# Side-chain substitutions in a minibinder against a halobacterial TrkA-N domain protein

A site that sets exposed leucine and valine side chains among arginines and acidic residues poses a mixed chemical problem: a binder must cover nonpolar surface while leaving nearby charges either paired or in water. The site examined here belonged to a TrkA-N domain-containing protein from Halobacteria, and the sequence used may represent a single domain. All structures and binding outcomes were predicted computationally, and none was measured.

Target sequence: MINPTPSNEPDPAEGAAATHYILGGAHIGVAIAERLRAEGQQVAIVDEPSPSEDIPSVVGDPAAMDVLAESGVEDASTVIAATKSDRRNLLIAQLVGVQFDVPRVLALVNDPSRRGAFADAGHEPLCVTTMLSEAVGEVV

Starting binder, 81 residues: MSKAELNKRRFERFKKMLRILFKELGYAKEDLKTIAKLAAFFIKVLGVRKELKKLLKTLAKTNPDAEILAKFVEEEIKKKQ

Backbone model:
Amino acid sequence: MINPTPSNEPDPAEGAAATHYILGGAHIGVAIAERLRAEGQQVAIVDEPSPSEDIPSVVGDPAAMDVLAESGVEDASTVIAATKSDRRNLLIAQLVGVQFDVPRVLALVNDPSRRGAFADAGHEPLCVTTMLSEAVGEVV
Amino acid sequence: MSKAELNKRRFERFKKMLRILFKELGYAKEDLKTIAKLAAFFIKVLGVRKELKKLLKTLAKTNPDAEILAKFVEEEIKKKQ
């Protein structure tokens, strides 16, 4: 579902287009999207194969320019590069920032030793290991 | 900020990404053509072909696959713009 026109720009308060795009991540991407929807956020996923029957999704390679151009990602306020590959997440973050002018791009970092590399490239990392360790610490 | 200034900042980030991918993280082979398209974009909008060529030559000293990327960049440039 793509809805990228300025004259028809969706307003999240009106329940139109997605505000947050989750790029890749398979089960992790779906879990992120489900959590955000449970909090009232408008989300869409770009992934292949089809990631969920309930969440608005575009089926395709999240690193492919033509897939992203057709996905509506240029209207997103936030993009989350969520694949299991740190190197792909870095590339996706560059691609969406350069090609689609997305104002906030987050990239999952699966190997914590790579967090500095993402920050050096100018991207906001979300370190999976740190988030998991913090979550465990809160429940024990 | 002008578009030219934005693209210069984006190019600096792109150079950092290339160093990170080729020195530290690795890259997926299917992504090299996407990286080449980004490189060709910056060559078109900023005229940085010599600077990019020099960077890829430097990266190739420790990662020969940077030569493959350089070939893909030249292929992208040869396409009608």

The binder presented two helices joined by a loop. On helix 1, K3 and R10 formed salt bridges with target D101, while M17, I20 and L21 gathered around target L90. On helix 2, D31 paired with target R88, T34 and I35 rested on target L91, and L38, F41 and F42 met target V98. Each variant was made from, and compared with, the best design so far, termed the incumbent.

## Helix 1 and the target's helical face

The predicted effect of R10Q/R13I was to leave binding about as it was, so the starting design remained the incumbent. Q10 gave up the salt bridge to target D101 but kept V98 and hydrogen-bonded to Q94. I13 lay against target Q94, A121 and H123, and binder F14 also engaged Q94. These gains may have offset the lost charge pair.

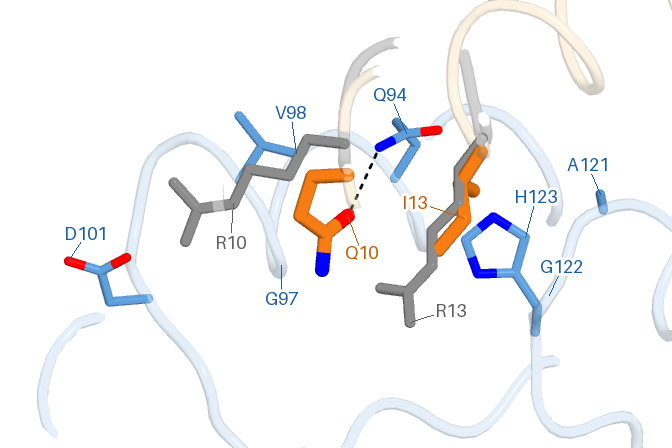
R10Q/R13I near target Q94, V98, D101, A121 and H123, with old side chains gray, new ones orange and target residues blue. Each close-up shows one of several predicted models, with close polar atoms joined by dashes; the text goes by what most predictions agree on, which may be fewer bonds.

If edited by R10L/R13L, the binder was expected to bind less strongly. The arginines had reached target Q94, V98, D101 and A121, but the leucine variant could not be placed reliably, so no new contacts explained the result. Unlike glutamine, leucine offers no side-chain hydrogen bond in exchange for a salt bridge.

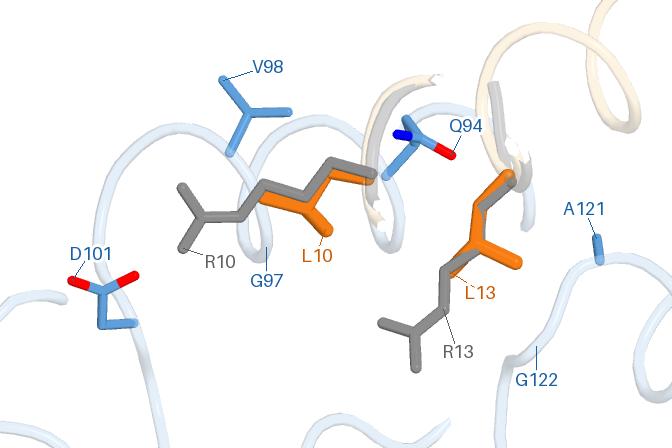
R10L/R13L with target Q94, V98, D101 and A121.

In the prediction, M17I made binding weaker. Methionine had spanned target L90, L91 and Q94; isoleucine reached A121 but let go of L91, and binder I20 and L21 both came away from L90. The flexible, unbranched methionine probably fitted this leucine surface better.

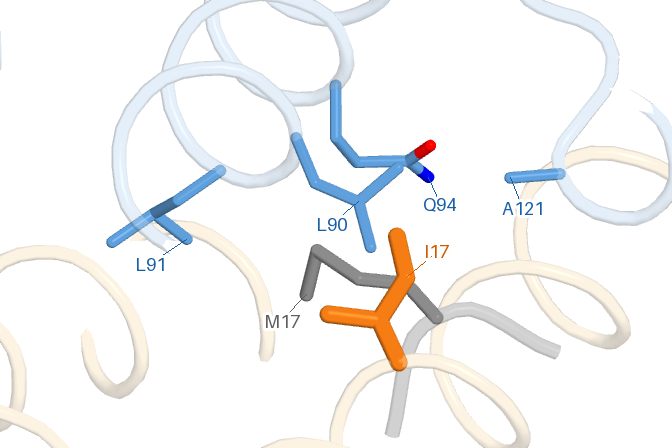
M17I with target L90, L91, Q94 and A121.

With R10V/Y27N, the modelled hold on the target loosened. V10 still touched target V98 but could not pair with D101, while position 27 only grazed target R87 before and after. The binder shifted, separating its K3, I20 and F41 from target D101, L90 and V98, respectively. A polar side chain may be preferable at position 10, although neither substitution was tested alone.

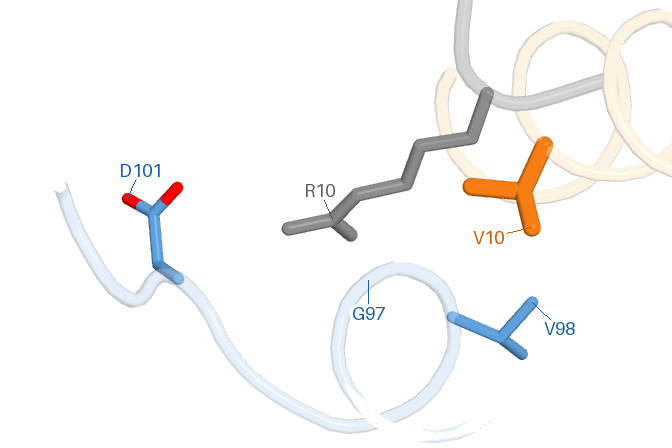
R10V with target G97, V98 and D101.

## The surface around target L91

The T34I variant was assessed next, and its computed binding was weaker than the incumbent's. On helix 2, isoleucine kept the threonine's contact with target L91 and added A63, but binder L21 lost target L90. Extra nonpolar bulk here may have disturbed the seating of helix 1.

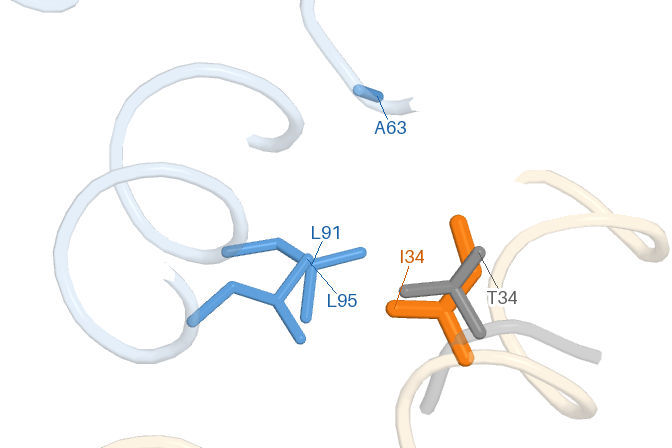
T34I with target A63, L91 and L95.

K3Q/T34W, compared with the incumbent, was predicted to reduce affinity. Q3 lost the salt bridge to target D101, and W34 lay on target M65 and L95 instead of L91. Binder K16 gained a hydrogen bond to the target D120 backbone, but L21 again left target L90. The result was consistent with a size limit at position 34, though the lost charge could also have mattered.

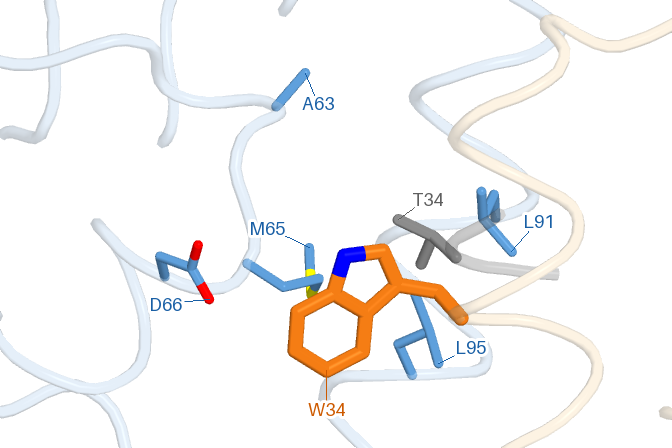
T34W with target A63, M65, L91 and L95.

What M17P did to predicted binding was weaken it. Proline retained target Q94 but neither L90 nor L91, and binder I20 also lost L90. New contacts from binder K16 to target D120 and from binder D31 to target R87 apparently did not compensate. Proline is short and lacks the amide hydrogen a helix uses, so both reach and helix geometry may have suffered.

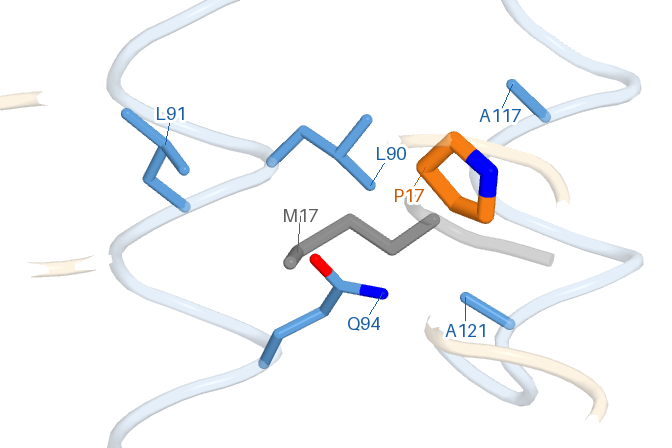
M17P with target L90, L91 and Q94.

Once edited by F14N/I35F, the binder was expected to bind far less strongly. F14 had only brushed target Q94, and I35 had rested on target L91. No dependable arrangement emerged for the variant. Removing a ring from helix 1 and adding one to helix 2 might have upset the binder's own packing.

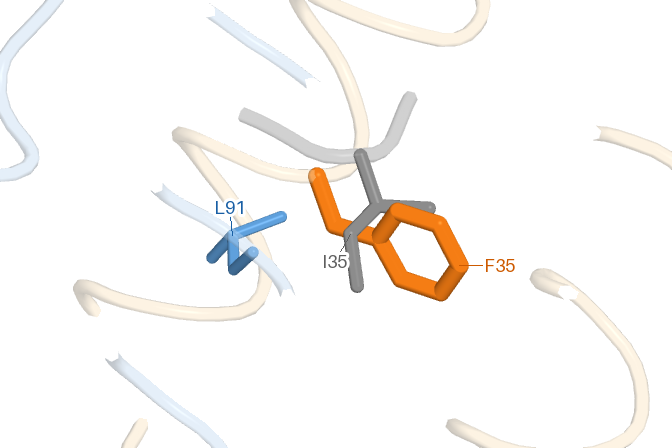
I35F with target L91.

## The loop between the helices

According to the prediction, L25P made binding stronger. Leucine had leaned on target R87 and R114, whereas P25 hydrogen-bonded to R87 through its backbone. Neighbouring binder E24 did likewise and formed a salt bridge with target R114, and binder Y27 settled against R87. Proline restricts backbone rotation and plausibly held the loop in a shape that offered oxygen atoms to these arginines. This variant became the incumbent.

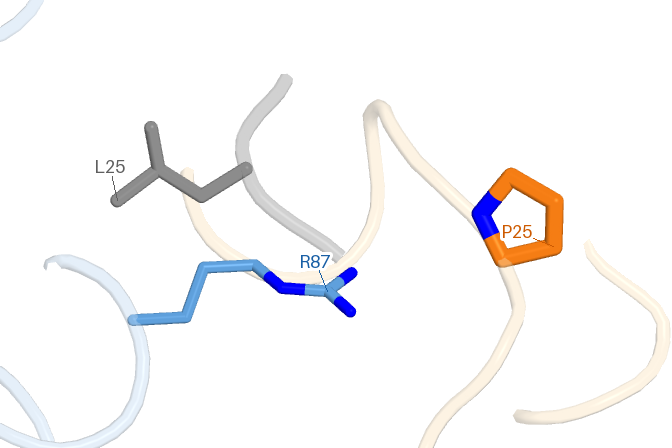
L25P with target R87, the old binder superimposed on the new pose.

## The faces of the paired helices

With F14T/F42L, the computed hold on the target loosened greatly. T14 hydrogen-bonded to target Q94, which phenylalanine had scarcely reached, and L42 stayed on target V98, but binder L38 lost target L95. These modest changes did not explain so large a decline; the aromatic rings may have supported the binder's fold.

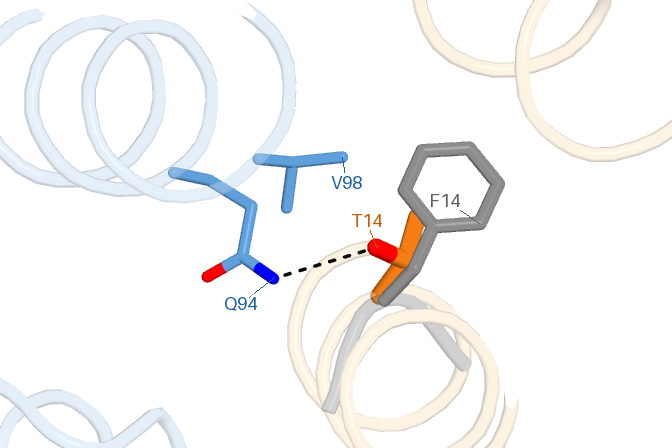
F14T with target Q94 and V98.

For the R13T/F41L variant, predicted binding was weaker than the incumbent's. R13 had covered target A121 and G122, while threonine kept only A121. L41 lost the phenylalanine's contact with target V98 and merely skimmed Q99. Either smaller side chain could have cost useful coverage.

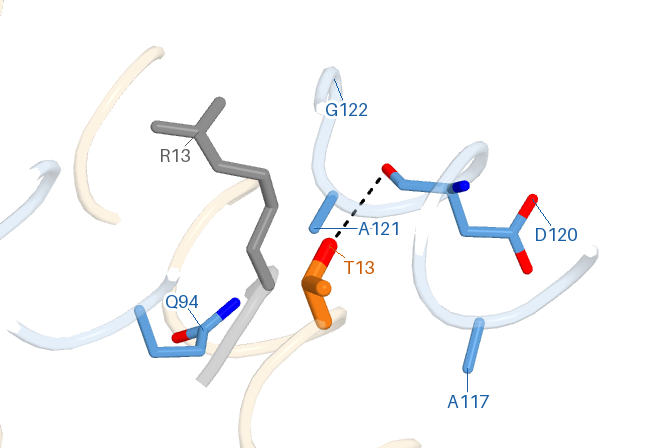
R13T with target Q94, A121 and G122.

Relative to the incumbent, R10K/L21K was predicted to reduce affinity sharply. K10 preserved the contacts with target V98 and D101 but lost arginine's hydrogen bond to the G97 backbone. K21 exchanged packing against target R87 and L90 for a hydrogen bond to the R87 backbone. A positive charge between a leucine and an arginine was a plausible liability, though its effect was not isolated.

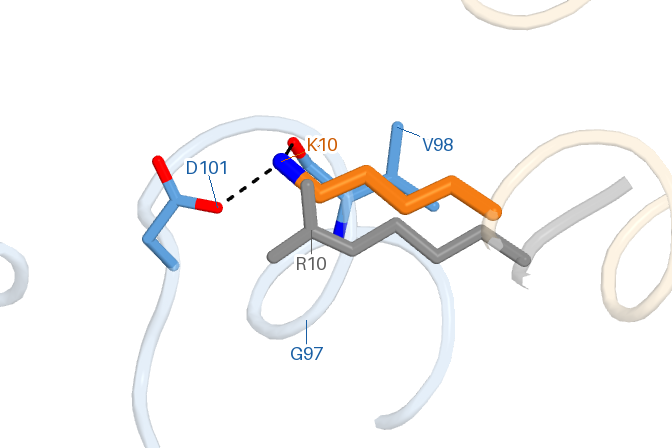
R10K with target G97, V98 and D101.

The modelled effect of L21V/D31T was to weaken binding. The shorter V21 no longer rested on target L90 and hardly reached R87, while T31 lost the salt bridge to target R88 and most of its contact with L91. The binder shifted: R10 left target G97 and D101 for the Q99 backbone, R13 moved to target G97 and V98, and M17 lost target L90. The original pair may have helped keep the helices in register.

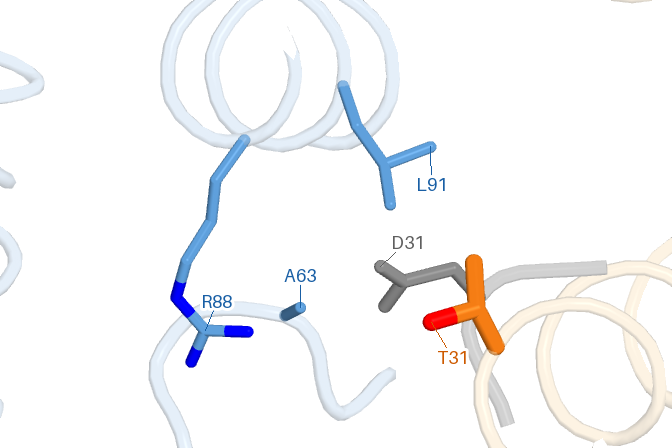
D31T with target A63, R88 and L91.

If given M17N/F42I, the binder was expected to bind much less strongly. M17 had covered target L90, L91 and Q94, and F42 had met V98, but the variant's placement was too uncertain to assign contacts. A short, polar asparagine would probably suit the leucine surface poorly, in keeping with the other replacements of M17.

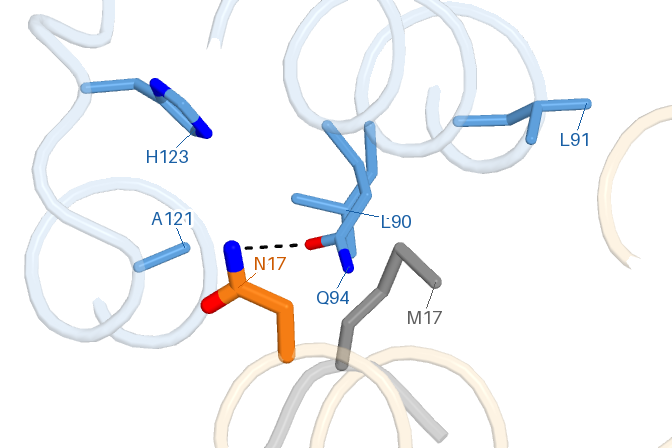
M17N with target L90, L91 and Q94.

As predicted, binding with R13N/I20E became stronger. N13 gave up target G122 but stayed against A121 and hydrogen-bonded to its backbone, and binder K16 gained a hydrogen bond to the target D120 backbone. E20 kept isoleucine's packing on target L90 and A117, presumably through its methylene groups. Better pairing with the target backbone may explain the gain, but neither substitution could be credited alone. Both joined L25P in the incumbent.

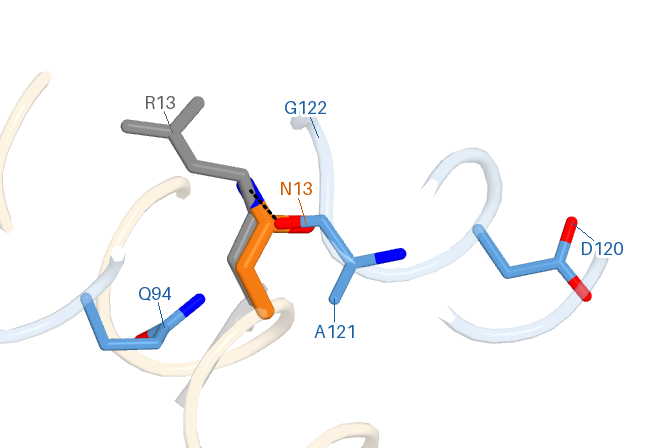
R13N with target D120, A121 and G122.

## Helix 2 and the charged rim

With Y27I/E30R, the predicted hold on the target tightened. E30 had made no stable target contact, whereas R30 formed salt bridges with target E48 and D61, despite lying near the like-charged R88. I27 largely withdrew from target R87, but the backbone of binder L21 gained a hydrogen bond to that residue, and binder K16 reached target A121. Charge reversal beside the acidic loop residues was the likelier cause, although it was not tested separately. Both substitutions were carried forward.

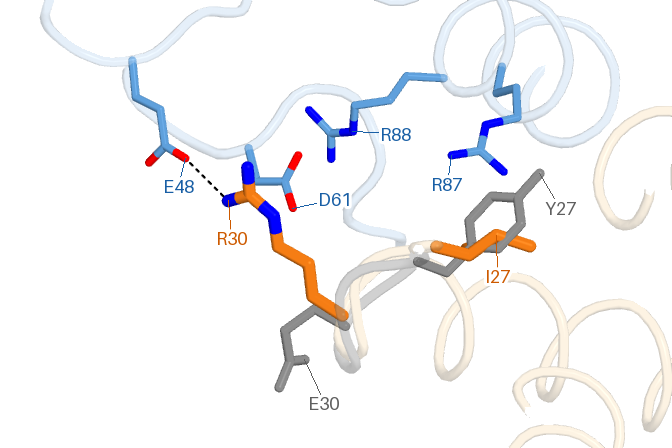
Y27I/E30R with target E48, D61, R87 and R88.

When the K3I/L38A variant was assessed, its computed binding was far weaker than the incumbent's. I3 lost the salt bridge to target D101. L38 had spanned target L95, V98 and Q99, whereas alanine only grazed L95. Binder T34 also lost target A63 and L91, and binder K37 lost target M65, suggesting that helix 2 sat less snugly despite new contacts elsewhere with target Q94 and R87.

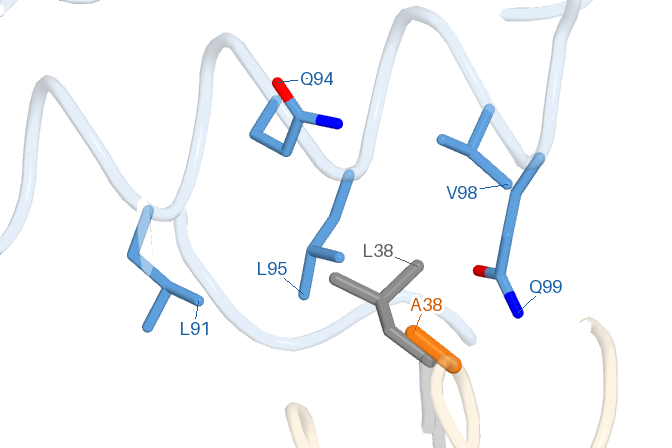
L38A with target L95, V98 and Q99.

## The assembled interface

The best design carried R13N/I20E/L25P/Y27I/E30R. It was predicted to bind far more strongly than the starting design, and its interface was modelled with confidence.

Final sequence: MSKAELNKRRFENFKKMLRELFKEPGIAKRDLKTIAKLAAFFIKVLGVRKELKKLLKTLAKTNPDAEILAKFVEEEIKKKQ

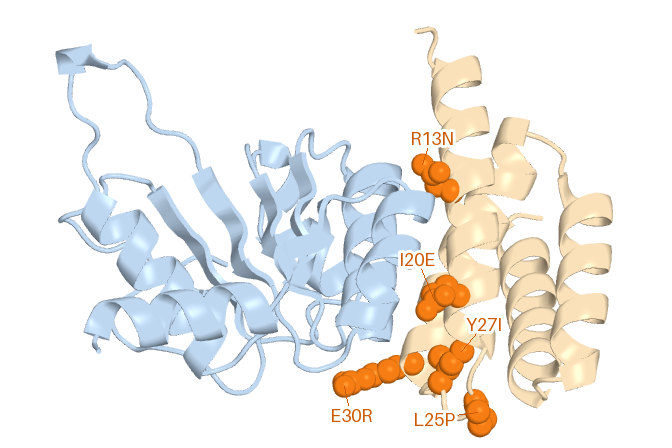
The whole final complex, with the target pale blue, the binder pale orange and side chains that differ from the start as orange spheres.

The predictions favored a well-fitted nonpolar centre over target L90, L91, L95 and V98. The binder supplied it through a flexible methionine at 17, leucines at 21 and 38, isoleucine at 35 and phenylalanines at 41 and 42, with F14 possibly supporting the fold. Position 34 did best as a small, polar threonine, which in the final model also hydrogen-bonded to the target A63 backbone.

Around that centre, they favored complementary charges: binder K3 and R10 at target D101, binder E24 at target R114, binder R30 at target E48 and D61, and binder D31 at target R88. Hydrogen-bond donors at binder positions 13 and 16 suited the backbone of target A121 and D120, position 20 tolerated glutamate, and proline at 25 suited the loop facing target R87.

The predictions disfavored isoleucine or proline at 17 and isoleucine at 34. With less certainty, because the substitutions came in pairs, they also argued against shrinking the central nonpolar side chains, adding aromatic bulk at 34 or 35, placing lysine at 21 or an aliphatic residue at 10, and removing the charges at 3 and 31.